# Mutating a minibinder against a RusA family endodeoxyribonuclease

The target was a RusA family crossover junction endodeoxyribonuclease from Atopobiaceae.

Target sequence: MSGRAVEAFLPMVPPRVTHNALEVHRVGGRATIGKSADLREAEAALGARVAKVAPDVPLSGPLRLQVRVCWPCGGRHGQGEPMCDKPDWDNFAKTFQDVLARCHVIRDDKDVVDARVAKAWADPAGIWFRVEEL

Starting minibinder: QLEKYLERLKKALKKAKETGNWEEFYDVAEEVFDEAFKEGNVSQRELYKFYLENAEKASGFPSLKELVEELR

Folding the sequences together gives this model.
């Protein structure tokens, strides 16, 4: 018997800002490096949606993750057209995995041992994902 | 009840396809999922099933599940 899985489509315009969006912050006159305000907002938007589909007990590894991120076609792109614009797929995947872990969909990012991530233009826009215990 | 939420989503999808303006759909979807979650009497899984089963009918596009299966 296969393990548990979580699958959902999160309707939204996906964020373009990702984990690589770091800023220098000044705290008490010291410079530190942290997440940008835009990245924090993006993670909050993702988290608000992901939290609604979190299982009672987080999935634990080994895990397979599949993601299709769809941005609005906007009159300039065809349905299902590969998206060759920012963000990079790996940067988005890192941000999304962090949110999955924070919202307790998965126990830990390190448990993801197999991942497929695709970017596309599509209406309705959003993020389809499936994470499953292997 | 699940039916009222599904009808709101269905109407918004139809309007978005007819007008080409998807911004209203995203607003309606956010409201529906948030309202259903707060009420606690409607399954989020059932609402997401709506997208996987009905996006093609409302939009004329292959379902998101079918698109993802092509990637596998």
């Amino acid at each position: 018997m296969s393990g548990r899985a979580v699958e959902a489509f999160l309707p939204m315009v996906p964020p373009r800002v990702t984990h690589n969006a770091l800023e220098v912050h000044r705290v008490g006159g010291r410079a530190t490096i942290g997440k940008s305000a835009d990245l924090r907002e993006a993670e909050a938007a993702l988290g608000a949606r992901v939290a609604k589909v979190a299982p009672d007990v987080p999935l634990s590894g080994p895990l397979r993750l599949q993601v299709r991120v769809c941005w609005p076609c906007g009159g300039r792109h065809g349905q299902g057209e590969p998206m060759c614009d920012k963000p990079d797929w790996d940067n988005f995947a890192k941000t999304f995995q962090d949110v999955l872990a924070r919202c307790h969909v998965i126990r830990d990012d390190k448990d993801v041992v197999d991942a497929r991530v695709a970017k596309a233009w599509a209406d309705p826009a959003g993020i389809w994902f499936r994470v499953e215990e292997l | 009840q699940l039916e009222k939420y599904l009808e709101r989503l269905k109407k918004a999808l139809k309007k978005a396809k007819e007008t080409g303006n998807w911004e209203e759909f995203y607003d309606v979807a956010e409201e529906v999922f948030d309202e259903a979650f707060k009420e606690g009497n409607v399954s989020q899984r059932e609402l997401y099933k709506f997208y996987l089963e009905n996006a093609e009918k409302a939009s004329g596009f292959p379902s998101l599940k079918e698109l993802v299966e092509e990637l596998r």

All structures and binding changes here were computed predictions, not experimental observations.

## Round 1: E30Q, L52Y, V68Y

The triple mutant came out behind the starting design in the prediction. E30, on binder helix 2, had formed a salt bridge with target R49, which neutral glutamine could not reproduce. L52 and V68 had lain near target W128, where tyrosines may have been too bulky. No reliable pose emerged to test either idea.

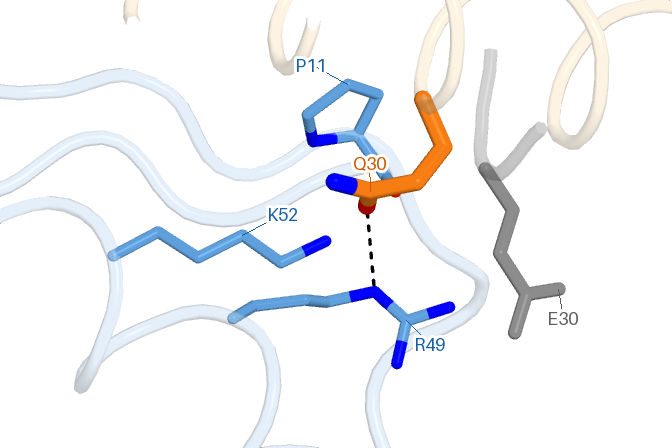
E30Q near target P11, R49 and K52, with the old side chain gray, the new one orange and target residues blue. Each close-up shows one of several predicted models, with close polar atoms joined by dashes; the text goes by what most predictions agree on, which may be fewer bonds.

## Round 2: F37Y, Y48H, V68I

This variant ranked higher and became the current lead. On helix 3, H48 kept the tyrosine's contacts with target A8 and V53 and hydrogen-bonded to the backbone of target F9, plausibly anchoring the helix against that strand. Y37 settled against target K52, which phenylalanine had only grazed, while I68 stayed on target W128. The mutations shared the credit.

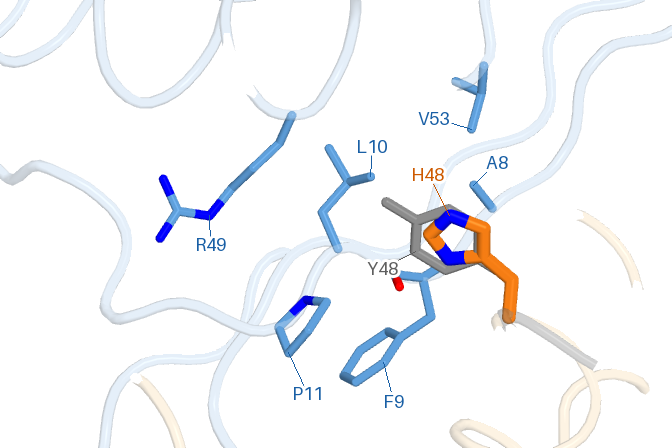
Y48H among target A8, F9, P11 and V53.

## Round 3: E30Q, H48I, L71Q

These mutations fell far behind the current lead, with no dependable pose. Q30 again removed the charge facing target R49, and I48 lacked histidine's hydrogen-bonding ring. On helix 4, polar glutamine replaced a leucine that had rested against target Q66 and R116. Any of these could have mattered.

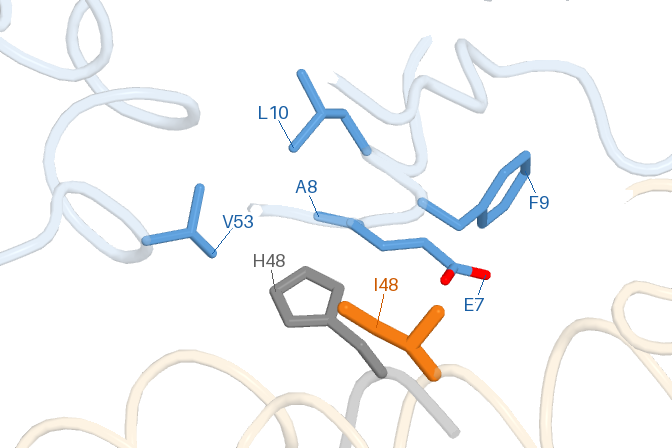
H48I beside target A8, F9 and V53.

## Round 4: Q44F, G60H, I68M

The prediction placed this design much lower. Q44 had touched target K52, loop residue G60 had skimmed target Q79, and I68 had leaned on target W128. Replacing glycine may have strained the loop, but the modelled complex was too uncertain to show a cause.

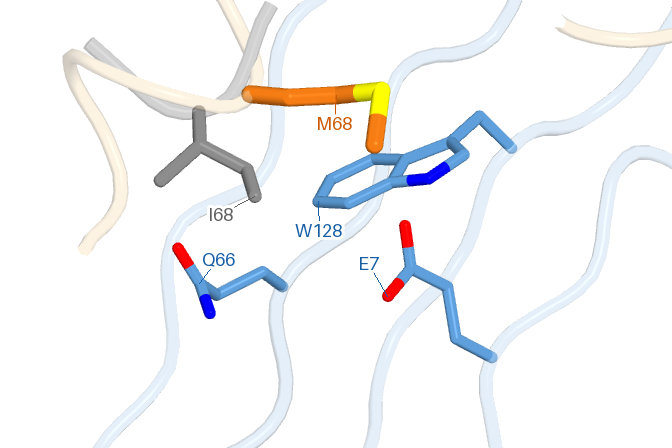
I68M near target E7, Q66 and W128.

## Round 5: L52S, I68L, R72H

This combination ranked lower than the current lead. S52 still reached target F9, L68 still met target W128, and position 72 stayed marginal to target R116. The contacts explained little, although serine offered an aromatic neighbor less nonpolar surface than leucine had.

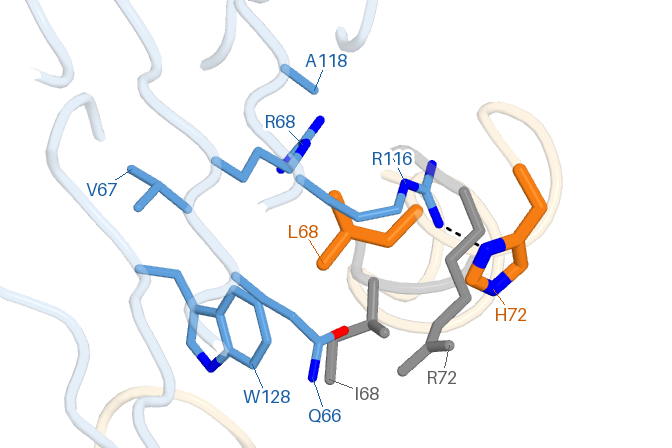
I68L and R72H near target R116 and W128, with the old binder superposed on the new pose.

## Round 6: E30D, E39A, Y51F, A58I

The four mutations came out ahead and were carried forward. D30 preserved the salt bridge to target R49 with a shorter side chain. On helix 3, F51 remained against target F9 and P124, a nonpolar patch that may have suited a ring without a hydroxyl. Its contact with target P11 lapsed here, while binder Y26 gained one. Neither A39 nor I58 held a steady target contact, and no mutation's share was isolated.

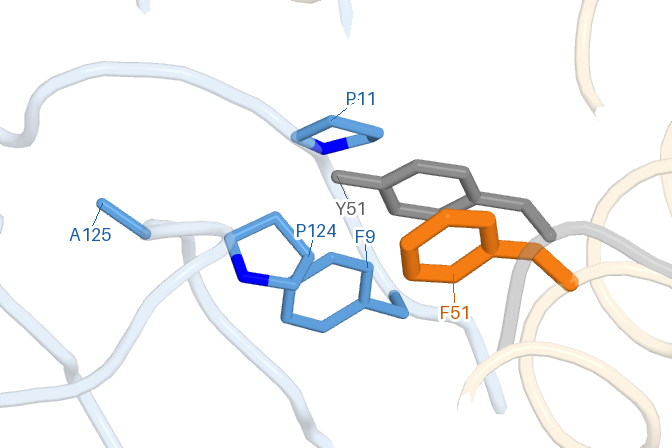
Y51F among target F9, P11, P124 and A125.

## Round 7: K11E, N54L, A55L

This design ranked higher and took over as the current lead. A55, on helix 3, had made no lasting target contact, whereas L55 reached both target F9 and P124. Filling that hydrophobic space was a plausible source of the gain. E11 and L54 stayed off the target, though they might have contributed through the binder's fold.

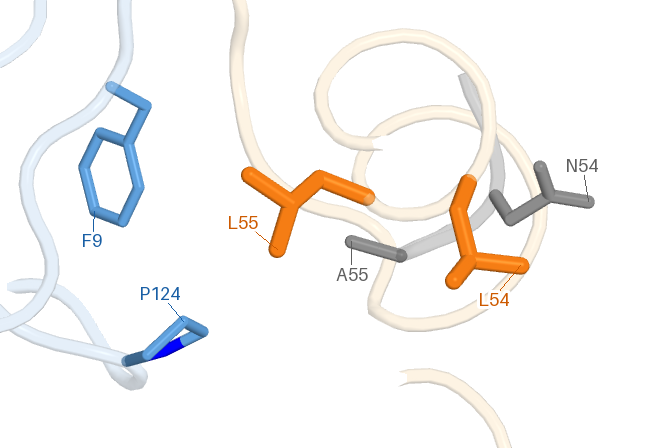
A55L and N54L, shown with target F9 and P124.

## Round 8: F33Y, D34N, Q44L, S59F

The variant landed far behind in the prediction. On helix 2, F33 had covered target P11, but Y33 left it and only brushed target K52. N34 reduced a salt bridge with that lysine to a hydrogen bond. L44 gained contact with the same lysine, and F59 found no steady partner. The nonpolar contact and the charge pair both looked like costly losses.

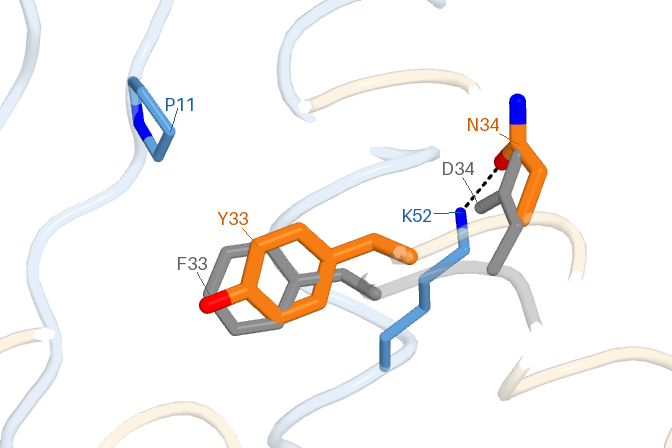
F33Y and D34N beside target P11 and K52.

## Round 9: Y37I, F51Y, L64F

These changes ranked much lower than the current lead. I37 kept contact with target K52, and Y51, restoring the original residue, touched target F9 and P11 just as F51 did in the lead. On helix 4, F64 retained target W128 but lost target R68. Such modest differences did not account for the size of the drop.

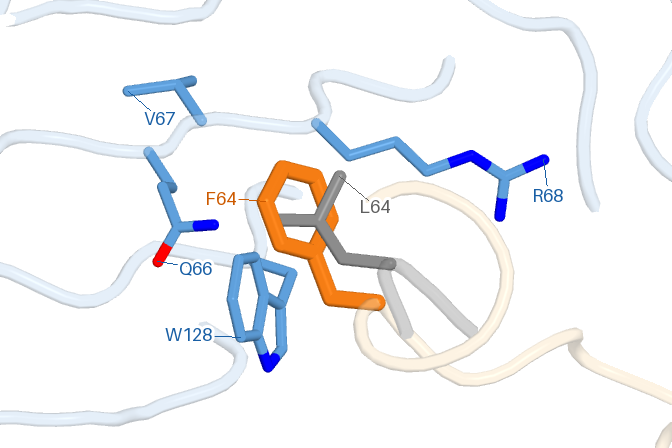
L64F near target Q66, R68 and W128.

## Round 10: W22Y, Y37E, Q44E, L67V

The design came out behind. Y22 still lay against target D123 and P124, and V67 against target R68, though both side chains were smaller. E37 added a salt bridge to target K52, and E44 also met that lysine. The extra charge pair was not enough, perhaps because binder D34 already supplied one.

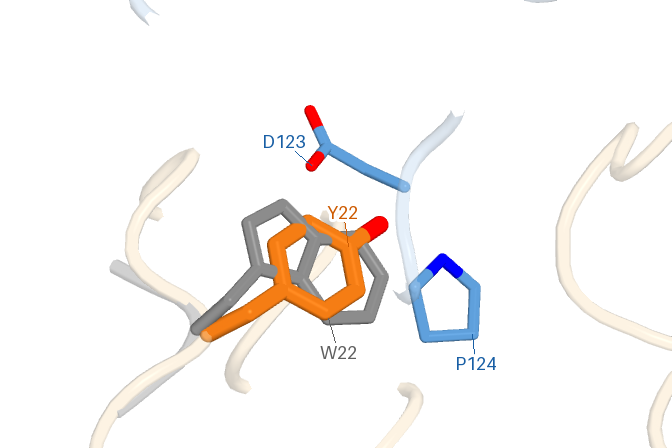
W22Y beside target D123 and P124.

## Round 11: L13N, Y26R, R45A, L71V

This set ranked far lower. Y26 had spanned target P11, M12 and A125 and hydrogen-bonded to the A125 backbone. R26 kept only the proline contact and moved close to target R49, probably causing repulsion between positive charges. N13 loosened helix 1's hold on target P124, V71 lost target R116, and binder L55 slipped off target P124. Position 45 lacked a steady contact either way.

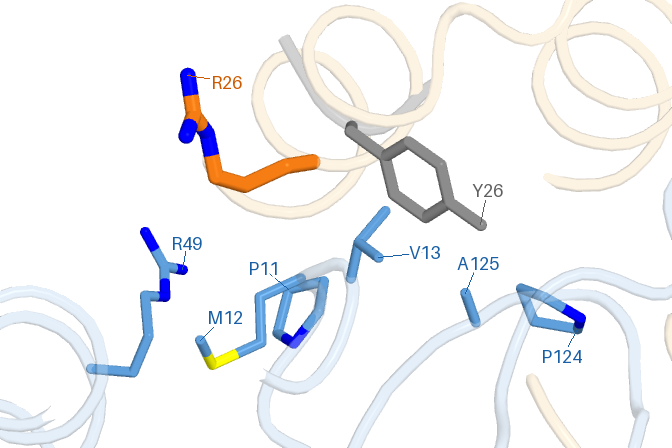
Y26R among target P11, M12, R49 and A125.

## Round 12: F33Y, R45F, L52I

The prediction put this variant well behind, by a large margin. Y33 stayed on target P11 this time, I52 kept leucine's contacts with target E7 and W128, and F45 made no stable contact. Binder L13 lost target P124, but the contacts otherwise left the decline unexplained. Isoleucine's branching may have suited helix 3 less well.

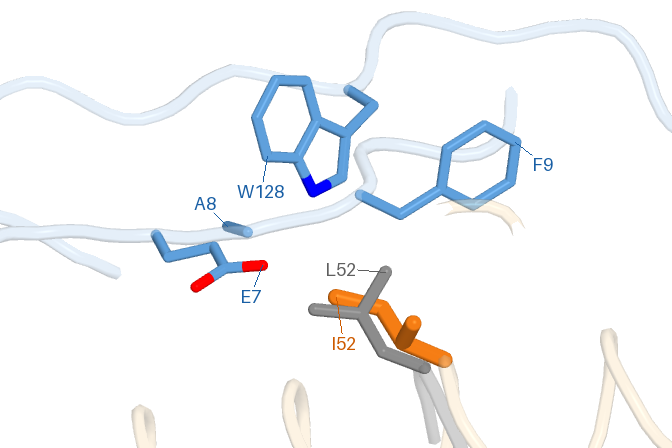
L52I near target E7, F9 and W128.

## Round 13: F33I, S63E, I68F

These mutations also ranked much lower. I33 touched target P11 and K52, loop residue E63 reached target G80, and position 68 remained peripheral. Elsewhere, binder L13 lost target P124 and binder F25 lost target P11, suggesting a shifted fit over the prolines.

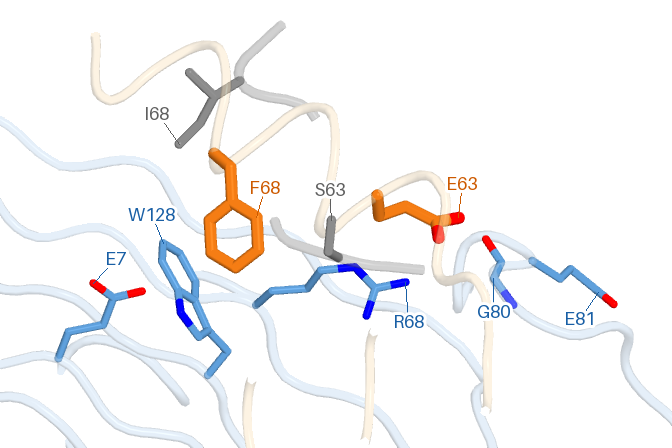
I68F and S63E near target R68, G80 and W128, with the old binder overlaid on the new pose.

## Round 14: W22F, S59A, L64Y, L67W

The variant came out about level, and the current lead was retained. F22 preserved contact with target D123 and P124, Y64 kept target R68 and W128, and the backbone of A59 hydrogen-bonded to target Q79. W67 spread beyond target R68 to V67, R116, A118 and W128. Helix 4 could apparently accommodate these rings, but broader contact brought no net predicted gain.

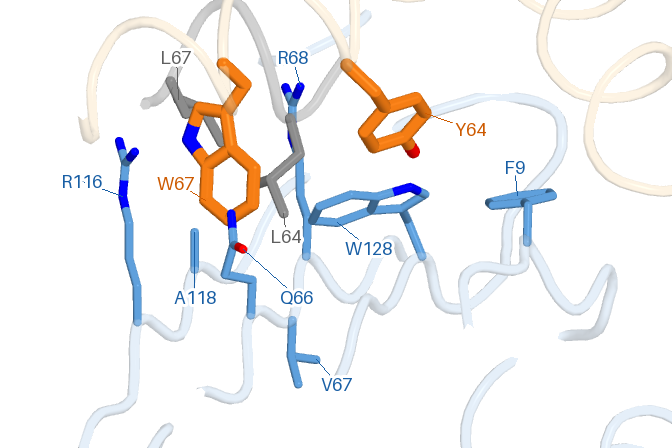
L67W and L64Y against target R68, R116, A118 and W128.

## Round 15: F25Y, D30N, L52Y

This design dropped far behind, and its placement on the target was unreliable. N30 resembled aspartate in shape but lacked the charge to pair with target R49. Y25 added a hydroxyl where phenylalanine had met target P11 and P124, and Y52 added bulk beside target E7 and W128. Their effects could not be separated.

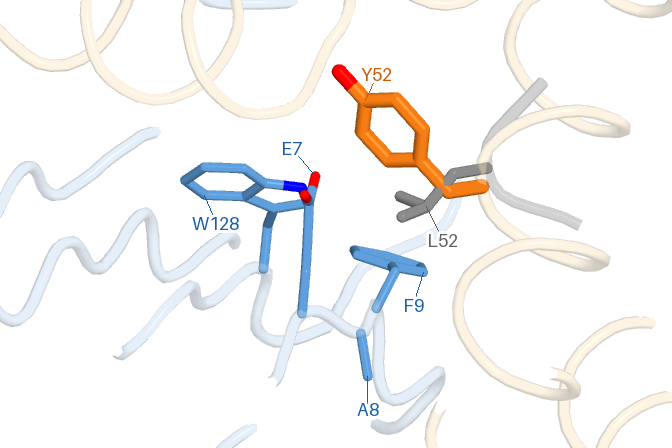
L52Y near target E7, F9 and W128, with the variant placed on the earlier design's pose.

## Round 16: Y26F, F61V, P62L

The ranking was essentially unchanged, so the current lead stayed. F26 gave up the hydrogen bond to target A125 but kept the ring's contacts and added target V13, suggesting that the ring mattered more than the hydroxyl. In the binder's loop, V61 lost target A122, and L62 made no consistent contact.

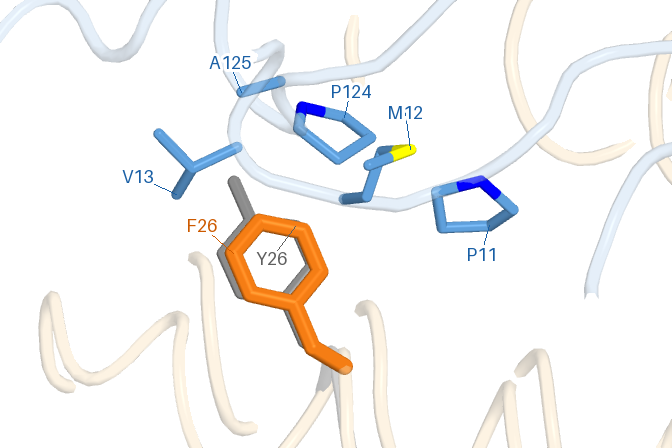
Y26F among target P11, M12, V13 and A125.

## Round 17: D30W, Q44W, H48V

The three mutations ranked far lower and yielded no trustworthy pose. W30 removed the acid facing target R49, W44 introduced bulk near target K52, and V48 shortened the side chain that had met target A8 and V53. The result resembled round 3, which had also altered binder positions 30 and 48 together.

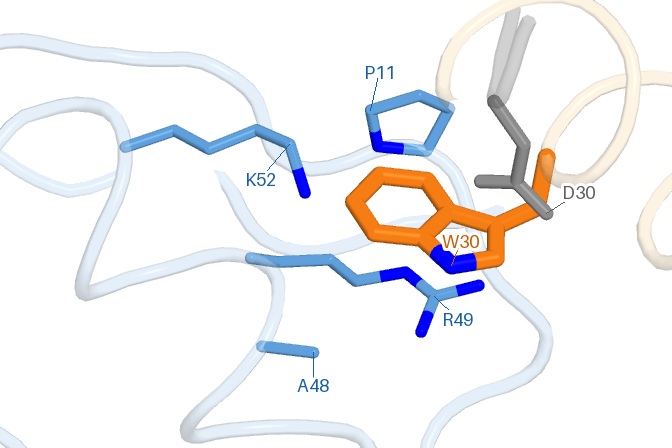
D30W near target P11, R49 and K52.

## What the predictions favored

The best design came from round 7 and carried F37Y, Y48H, V68I, E30D, E39A, Y51F, A58I, K11E, N54L and A55L. It ranked far higher than the start, with a confidently predicted interface.

Final sequence: QLEKYLERLKEALKKAKETGNWEEFYDVADEVFDEAYKAGNVSQRELHKFFLELLEKISGFPSLKELIEELR

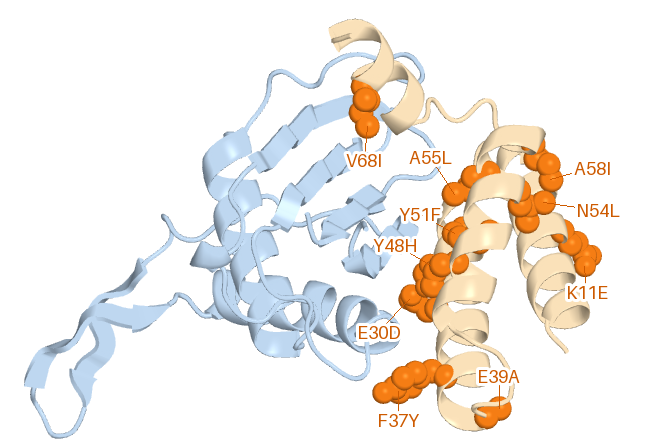
The final complex, with the target pale blue, the binder pale orange and side chains differing from the start as orange spheres.

Because mutations always came in groups, each preference was an inference. The predictions favored nonpolar cover over target F9, P11 and P124, supplied by binder L13, F25, F33, F51 and L55, with aromatic rings at 22 and 26. They also favored acids facing the target's basic helix: binder D30 opposite R49 and D34 opposite K52, supported by Y37. Every variant with a neutral residue at binder position 30 lost a reliable pose.

Binder H48 suited target A8 and V53, although its backbone hydrogen bond was absent from the final model. Leucines at binder positions 52, 64, 67 and 71 covered the target strands around W128, R68 and R116, where larger rings at 64 and 67 brought no advantage. The predictions argued against a positive charge near target R49, isoleucine or valine at binder position 48, and replacing binder F33 or L52, since every design that did so ranked lower.